# Reading a nanobody interface on holo-[acyl-carrier-protein] synthase

The surface this nanobody covers on bacterial holo-[acyl-carrier-protein] synthase runs from a strand, through a short loop and a helix, to a further loop and strand. It offers charged side chains, nonpolar patches and exposed backbone.

Target sequence: MGVLGIGFDLVTVSEFAEQMDRPGTAMLDNFTPGERRDAATRSSDPARHFAARWAAKEAVIKAWSTSHFASPPVLPEMVHHLIEVVTDAWGRPGIRLRGDVAEYLMDARIHISLTHDGDMAGAFAVIESP

Starting nanobody: QVQLVESGGGLVQPGGSLRLSCAASGFTVGDHFTTWVRQAPGKGPEWIAVIHGHGIIYRTDSTKGRFTISRDNAKNTLYLQMTSLKPEDTALYYCAKVYLFQGRFEIEYRGPGTQVTVSS

Predicted complex (target, then binder):
Amino acid sequence: MGVLGIGFDLVTVSEFAEQMDRPGTAMLDNFTPGERRDAATRSSDPARHFAARWAAKEAVIKAWSTSHFASPPVLPEMVHHLIEVVTDAWGRPGIRLRGDVAEYLMDARIHISLTHDGDMAGAFAVIESP
Amino acid sequence: QVQLVESGGGLVQPGGSLRLSCAASGFTVGDHFTTWVRQAPGKGPEWIAVIHGHGIIYRTDSTKGRFTISRDNAKNTLYLQMTSLKPEDTALYYCAKVYLFQGRFEIEYRGPGTQVTVSS
């Protein structure tokens, strides 16, 4: 088999930071406890850290949506927290999946690349069937 | 805070049965992948079965159908029904909340386990 879908997303870091600071926001609910801990303890720029992870989650969702072309999504809400961005000891990103997202993508591999430049963070995702 | 607590282990004769329970808090068992794993002395961990809201996803062949994973969503509890127990089933049994990474399940949180000893 091969590539099931691809996705790409760009996030303006400063605008994302403003959303995170908005009174009453639920934006942090989109991030796992691990992602929140990483931002607080392992990142010199928490706003960029969260923006990049948001872009990654969006890229995966777009890649997933492309793989189900002409079919409605199964769980449109509360999916971002089910797509967790982690990094290995060398800083390379990976994706942990949970819940119904993991069930739908159980046999797939997700490849992710993150980048930032200036006030922008971006992510590219590839979903591959073994 | 996620917590998993196993119970129901103990000493049992060969051919006997046990039902293990895993009480979960801090997450809803029906919304996540959960599993029973056993680890015998000197051996690596062995995944017995994985279950999610839509049913059983994986079941090891090594127990030859003698073990059944299930859950009770109202009690937020995972179960392992074991029958026709053999000395080689002697192990520490624990439940776990798991996630999918690169096509494989990995343990996120586990309980301390409950000991099952099968001996005459």

The structures and the effect of every edit come from computational predictions, not measurements. Residues are numbered sequentially along each chain, without an antibody numbering scheme.

At the start, the binder's CDR1 and CDR2 loops face the helix and its flanking loops, while CDR3 lies along the strand and reaches across to the helix. Each round makes one edit to the baseline, the best design so far.

## The strand and its adjoining loop

Round 1 makes Leu100Ile in CDR3, and predicted binding stays about the same. Both residues form a backbone hydrogen bond with target Leu97 and rest against target Ala102 and Met106, though isoleucine gives up the packing on Leu97. Elsewhere, binder Gly103 gains a backbone hydrogen bond with target Ala108, binder Arg104 approaches the like-charged target Arg109, and binder His54 stops packing against target Glu103. These changes may offset one another. Leu100 stays.

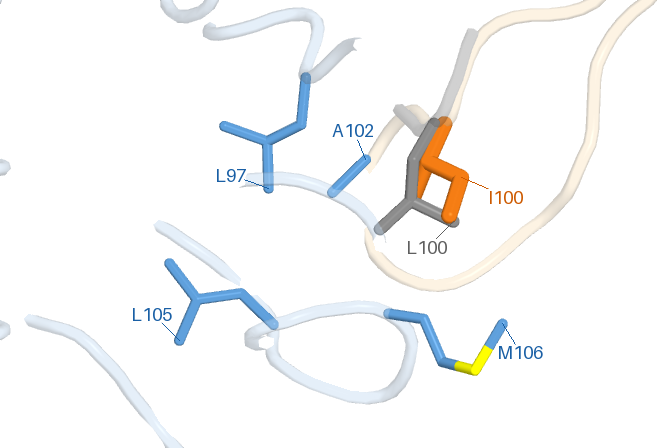
Leu100Ile, with the old side chain in gray, the new one in orange, and target Leu97, Ala102, Leu105 and Met106 in blue. Only one of the repeated predictions is pictured each time, with dashes for its possible hydrogen bonds; the text goes by what most predictions agree on, which may be fewer bonds.

In round 2, Asp31Glu in CDR1 makes no appreciable difference to predicted binding. Either acid only grazes target Gly99, so the extra methylene group appears to have little to act on. The baseline keeps Asp31.

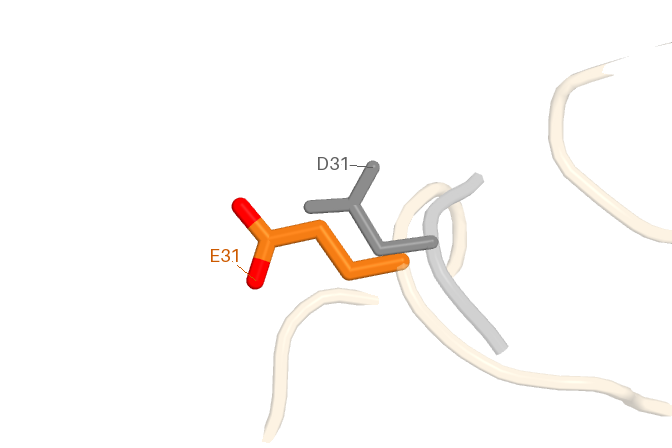
Asp31Glu, with no target residue near enough to be drawn.

Round 3 tries Phe101Ser in CDR3, which is predicted to bind far worse. The phenylalanine lies across target Gly94, Ile95 and Arg96, whereas the serine variant cannot be placed reliably on the target. A small polar side chain probably cannot replace the broad cover that a ring gives this strand. Phe101 is retained.

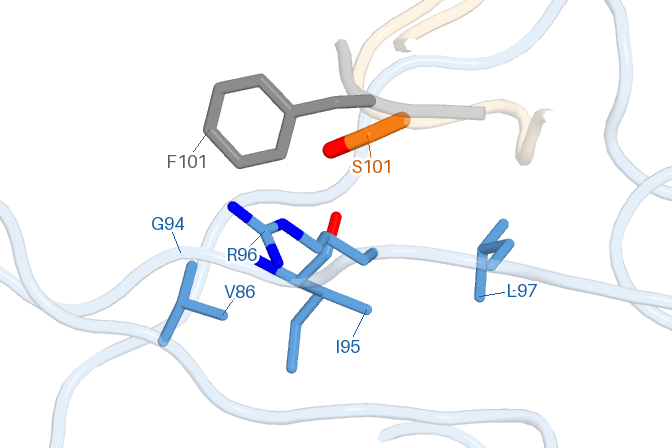
Phe101Ser laid onto the baseline's pose, beside target Val86, Gly94, Ile95, Arg96 and Leu97.

With Glu108Tyr in CDR3, round 4 yields a design predicted to bind far worse. The glutamate forms a salt bridge with target Arg98, a pairing that neutral tyrosine cannot make. Losing it is a likely cause, although the variant's position is too uncertain to read new contacts from. The edit is dropped.

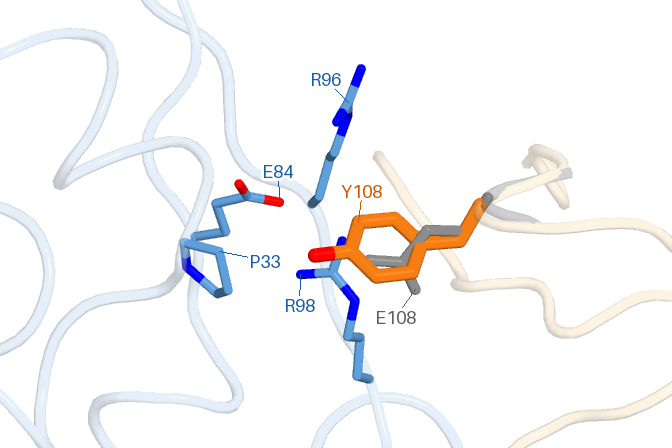
Glu108Tyr superimposed on the baseline's pose, with target Pro33, Glu84, Arg96 and Arg98.

## The face of the helix

Round 5 introduces Gly55Arg in CDR2, and the variant is predicted to bind far better. Glycine has no consistent contact with the target, while arginine reaches target Glu103 and forms a salt bridge. Neighbouring binder His54 loses its hydrogen bond and packing with that glutamate, which suggests that a full positive charge more than repays the loss. Arg55 joins the baseline.

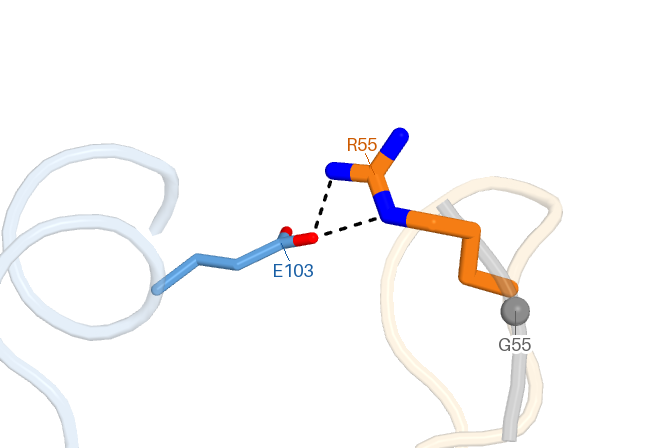
Gly55Arg beside target Glu103.

Leu100Met, in round 6, leaves predicted binding essentially level. The flexible, nonpolar methionine preserves leucine's backbone hydrogen bond with target Leu97 and its packing against target Leu97, Ala102 and Met106. The backbone bond between binder Gly103 and target Ala108 appears again, without evident benefit, and the baseline is unchanged.

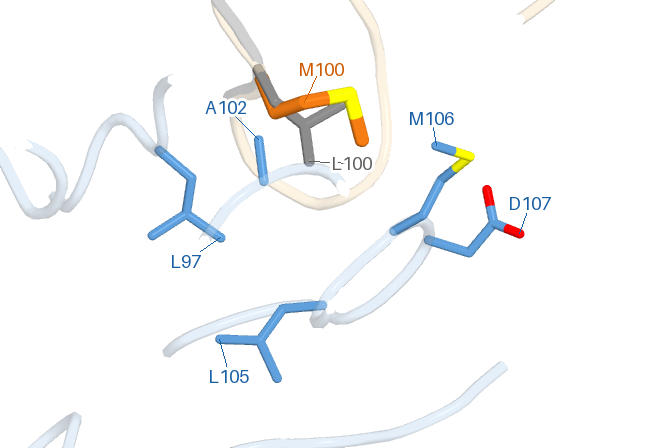
Leu100Met among target Leu97, Ala102, Leu105, Met106 and Asp107.

Round 7 makes Leu100Val, which is predicted to bind better. Valine keeps the backbone bond with target Leu97 and still touches target Ala102 and Met106, but no longer packs against Leu97. Binder Gly103 bonds to target Ala108. Isoleucine makes these same changes without a gain, though on an earlier baseline, so the contacts do not explain the result. Valine's smaller size may simply fit more easily. Val100 is carried forward with Arg55.

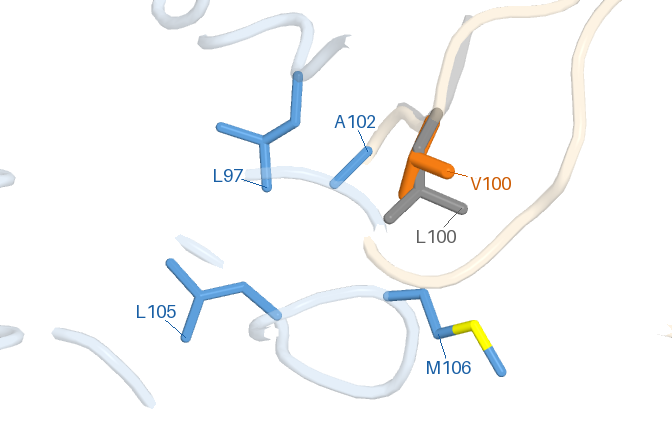
Leu100Val among target Leu97, Ala102, Leu105 and Met106.

## The charged stretch from target Arg96 to Glu103

Round 8 applies Glu108Tyr to the updated baseline, and it is again predicted to bind far worse. The acid that pairs with target Arg98 is gone, and no dependable arrangement of the complex emerges. Arg55 and Val100 evidently do not compensate, so Glu108 remains.

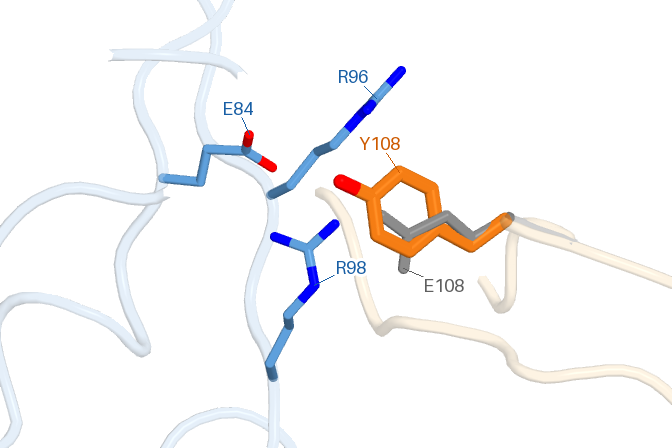
Glu108Tyr laid onto the baseline's pose, near target Glu84, Arg96 and Arg98.

In round 9, His52Asn in CDR2 is predicted to bind about as well as the baseline. Histidine sits against target Gly99, Asp100 and Glu103 and hydrogen-bonds to Glu103. Asparagine packs only against Gly99 but hydrogen-bonds to both acids, while binder Glu108 gains a salt bridge with target Arg96. Polar contacts seem to replace packing in a roughly even trade. His52 stays.

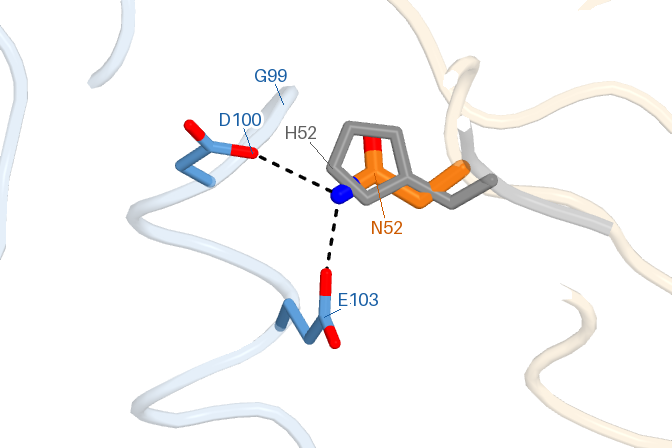
His52Asn beside target Gly99, Asp100 and Glu103.

Round 10 brings Tyr99Ala in CDR3, and predicted binding is worse. Tyrosine hydrogen-bonds to target Arg96 and lies against both Arg96 and Arg98, whereas alanine retains only packing with Arg96. The rest of the loop adjusts: binder Phe101, Phe105 and Glu106 gain contacts with target Val86, Met106 and Arg96 respectively, while binder Gln102 and Gly103 lose their hydrogen bonds to the target backbone. An aromatic ring with a hydroxyl suits arginine neighbours, and the new contacts apparently fall short of replacing it. Tyr99 is kept.

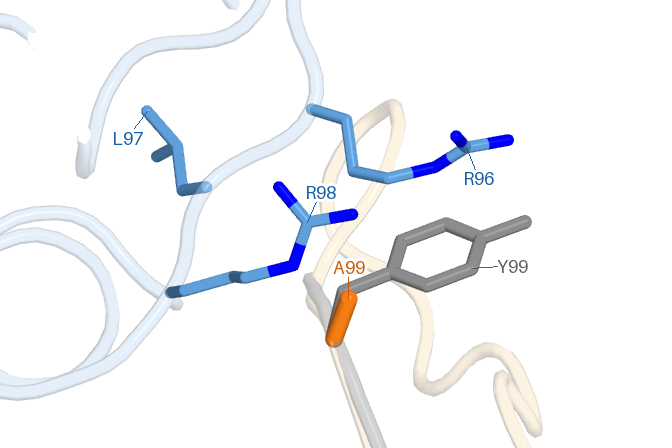
Tyr99Ala next to target Arg96, Leu97 and Arg98.

Arg55Lys, in round 11, has little effect on predicted binding. Lysine forms the same salt bridge with target Glu103, implying that this position needs a positive charge on a long side chain more than it needs arginine's particular shape. The baseline retains Arg55.

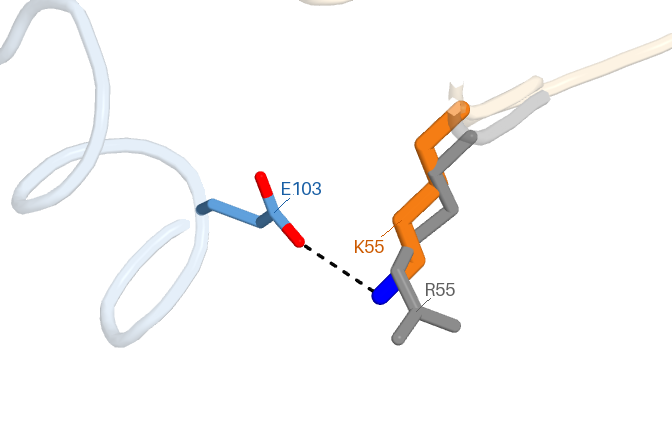
Arg55Lys beside target Glu103.

## The helix and the loop beyond it

Round 12 tests Gly103Tyr in CDR3, giving a design predicted to bind worse. Glycine's backbone hydrogen bond with target Ala108 gives way to packing against target Asp107, Arg109 and Pro130, plus a hydrogen bond to Arg109. Added contact is therefore no guarantee of improvement. Glycine allows backbone shapes that other residues resist, and the loop may depend on that freedom. Gly103 stays.

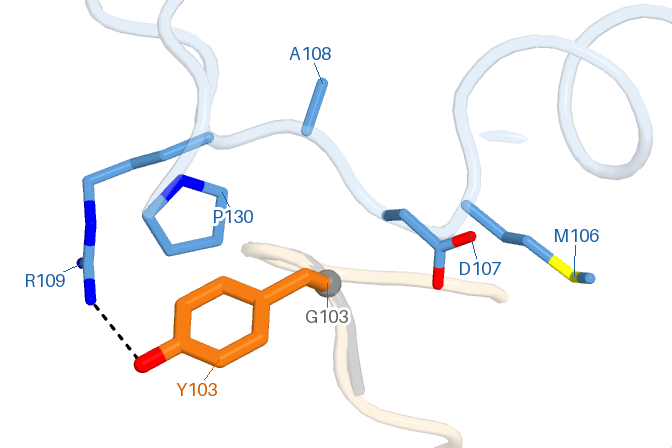
Gly103Tyr with target Met106, Asp107, Ala108, Arg109 and Pro130.

In round 13, Phe33Tyr in CDR1 is predicted to bind far worse. Phenylalanine rests on target Ala102 and Glu103. Tyrosine rests on target Gly99 and Ala102 and hydrogen-bonds to the backbone of Gly99 and Glu103. Although binder Phe105 gains contact with target Met106, binder His52 loses its packing with target Asp100, and binder Ile57 comes away from target Glu103 and Met106. Making room for the hydroxyl plausibly disturbs the fit of CDR2 against the helix. The baseline keeps Phe33.

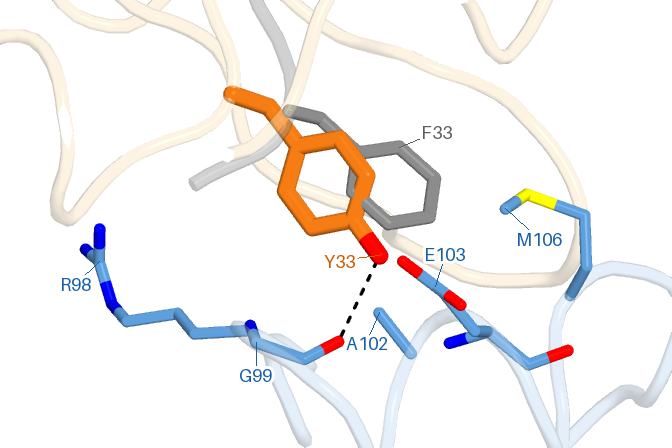
Phe33Tyr among target Arg98, Gly99, Ala102, Glu103 and Met106.

## Around target Arg98 and Gly99

Round 14 makes Tyr99Glu, and predicted binding becomes far worse. An acid might seem a natural partner for target Arg96 and Arg98, both of which the tyrosine touches, yet the variant has no trustworthy modelled position. Together with the alanine result, this suggests that the ring's packing matters and that opposite charge cannot stand in for it. Tyr99 remains.

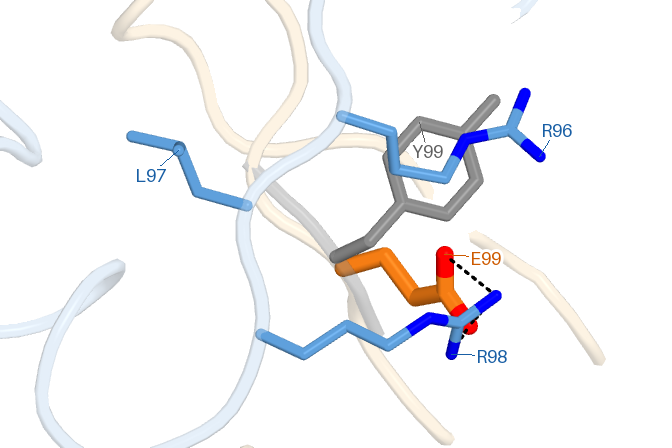
Tyr99Glu next to target Arg96, Leu97 and Arg98.

Glu108Gln, the edit in round 15, is predicted to bind far worse. Glutamine has nearly the shape of glutamate but lacks the charge for a salt bridge with target Arg98. The variant's placement is uncertain, but so conservative a change points to lost charge as the cause, which also fits the tyrosine results at this position. The edit is set aside.

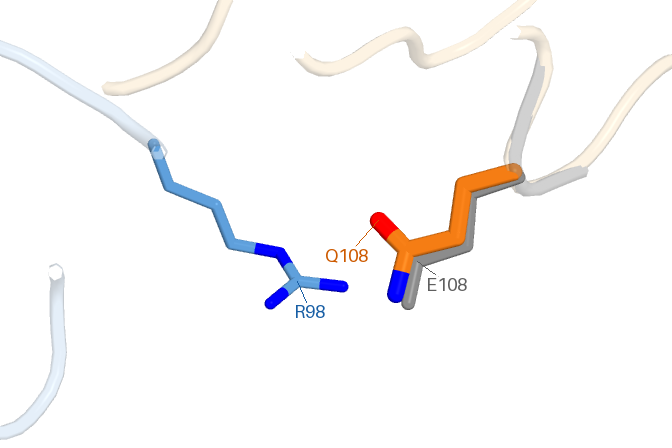
Glu108Gln superimposed on the baseline's pose, with target Arg98.

Round 16 tries His32Tyr in CDR1, and the design is predicted to bind better. Histidine makes no lasting target contact, whereas tyrosine settles against target Arg98, probably because its larger ring can reach the arginine. The backbone bond between binder Gly103 and target Ala108 disappears, another sign that this bond does not decide the outcome. Tyr32 enters the baseline alongside Arg55 and Val100.

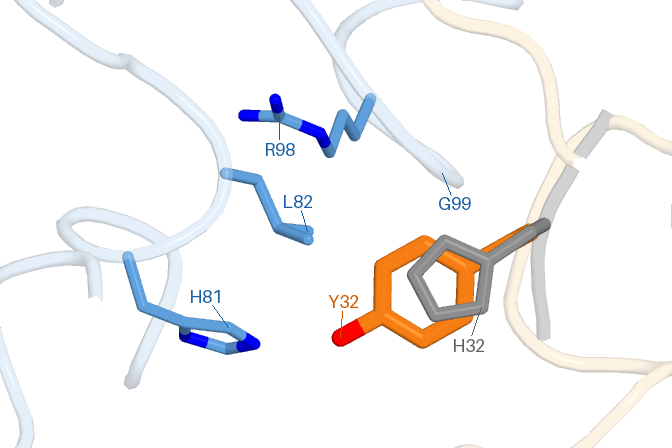
His32Tyr with target His81, Leu82, Arg98 and Gly99.

With Glu108Asp in round 17, predicted binding holds roughly steady. The shorter acid still forms the salt bridge with target Arg98, and binder His52 gains a hydrogen bond to target Asp100. Set against glutamine, aspartate suggests that charge counts for more here than exact length. Glu108 is retained.

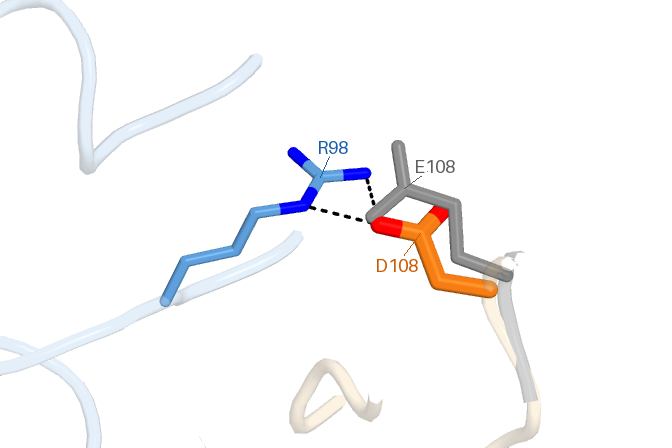
Glu108Asp beside target Arg98.

Round 18 introduces His52Arg, which is predicted to bind worse. Arginine keeps histidine's packing against target Gly99 and Asp100 and forms salt bridges with Asp100 and Glu103, where histidine offers a hydrogen bond to Glu103. Binder Gly103 also regains its bond with target Ala108. However, neither binder residue 52 nor Ile57 now packs against target Glu103. Since compact asparagine is tolerated, arginine may be too bulky here, or its charge may add little with binder Arg55 already paired to Glu103. His52 stays.

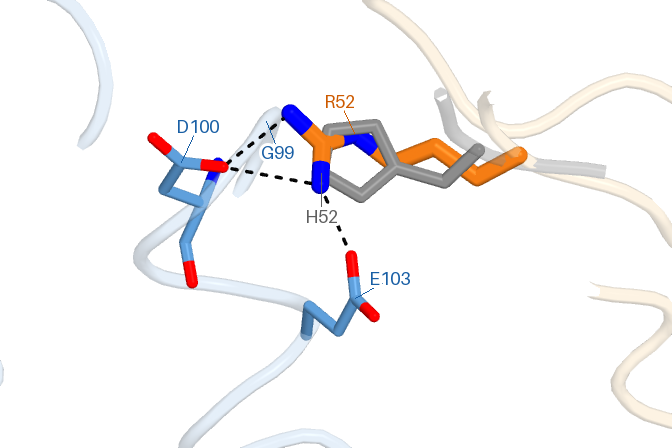
His52Arg beside target Gly99, Asp100 and Glu103.

## The interface as a whole

The best design overall is the baseline from round 16. It carries His32Tyr, Gly55Arg and Leu100Val, has a confidently modelled interface, and is predicted to bind far better than the starting nanobody.

Final sequence: QVQLVESGGGLVQPGGSLRLSCAASGFTVGDYFTTWVRQAPGKGPEWIAVIHGHRIIYRTDSTKGRFTISRDNAKNTLYLQMTSLKPEDTALYYCAKVYVFQGRFEIEYRGPGTQVTVSS

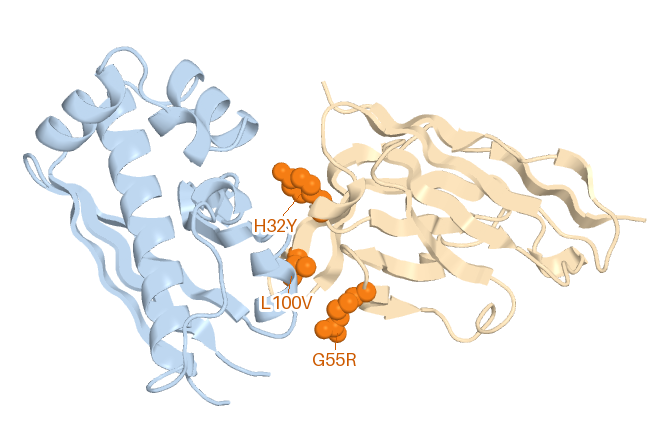
The whole final complex, with the target in pale blue, the binder in pale orange, and the side chains that differ from the start as orange spheres.

Along the target's strand and adjoining loop, the predictions favor aromatic rings supported by an acid. Binder Phe101 covers target Gly94 to Arg96, binder Tyr99 engages target Arg96 and Arg98, and binder Tyr32 adds packing against Arg98. That arginine also calls for a negative charge at binder position 108, from either glutamate or aspartate.

On the helix, they favor a long, positive side chain at binder position 55, arginine or lysine, to pair with target Glu103. The nonpolar patch at target Ala102 and Met106 is best served, among the residues tried, by phenylalanine at binder position 33 and valine at 100, whose backbone bonds to target Leu97. A modest-sized polar residue, histidine or asparagine, suits binder position 52.

The changes to avoid in the binder, on these predictions, are removing the ring at 99 or 101, neutralizing 108, adding a hydroxyl at 33, and placing arginine at 52 or tyrosine at 103, even where the larger side chain makes new contacts of its own.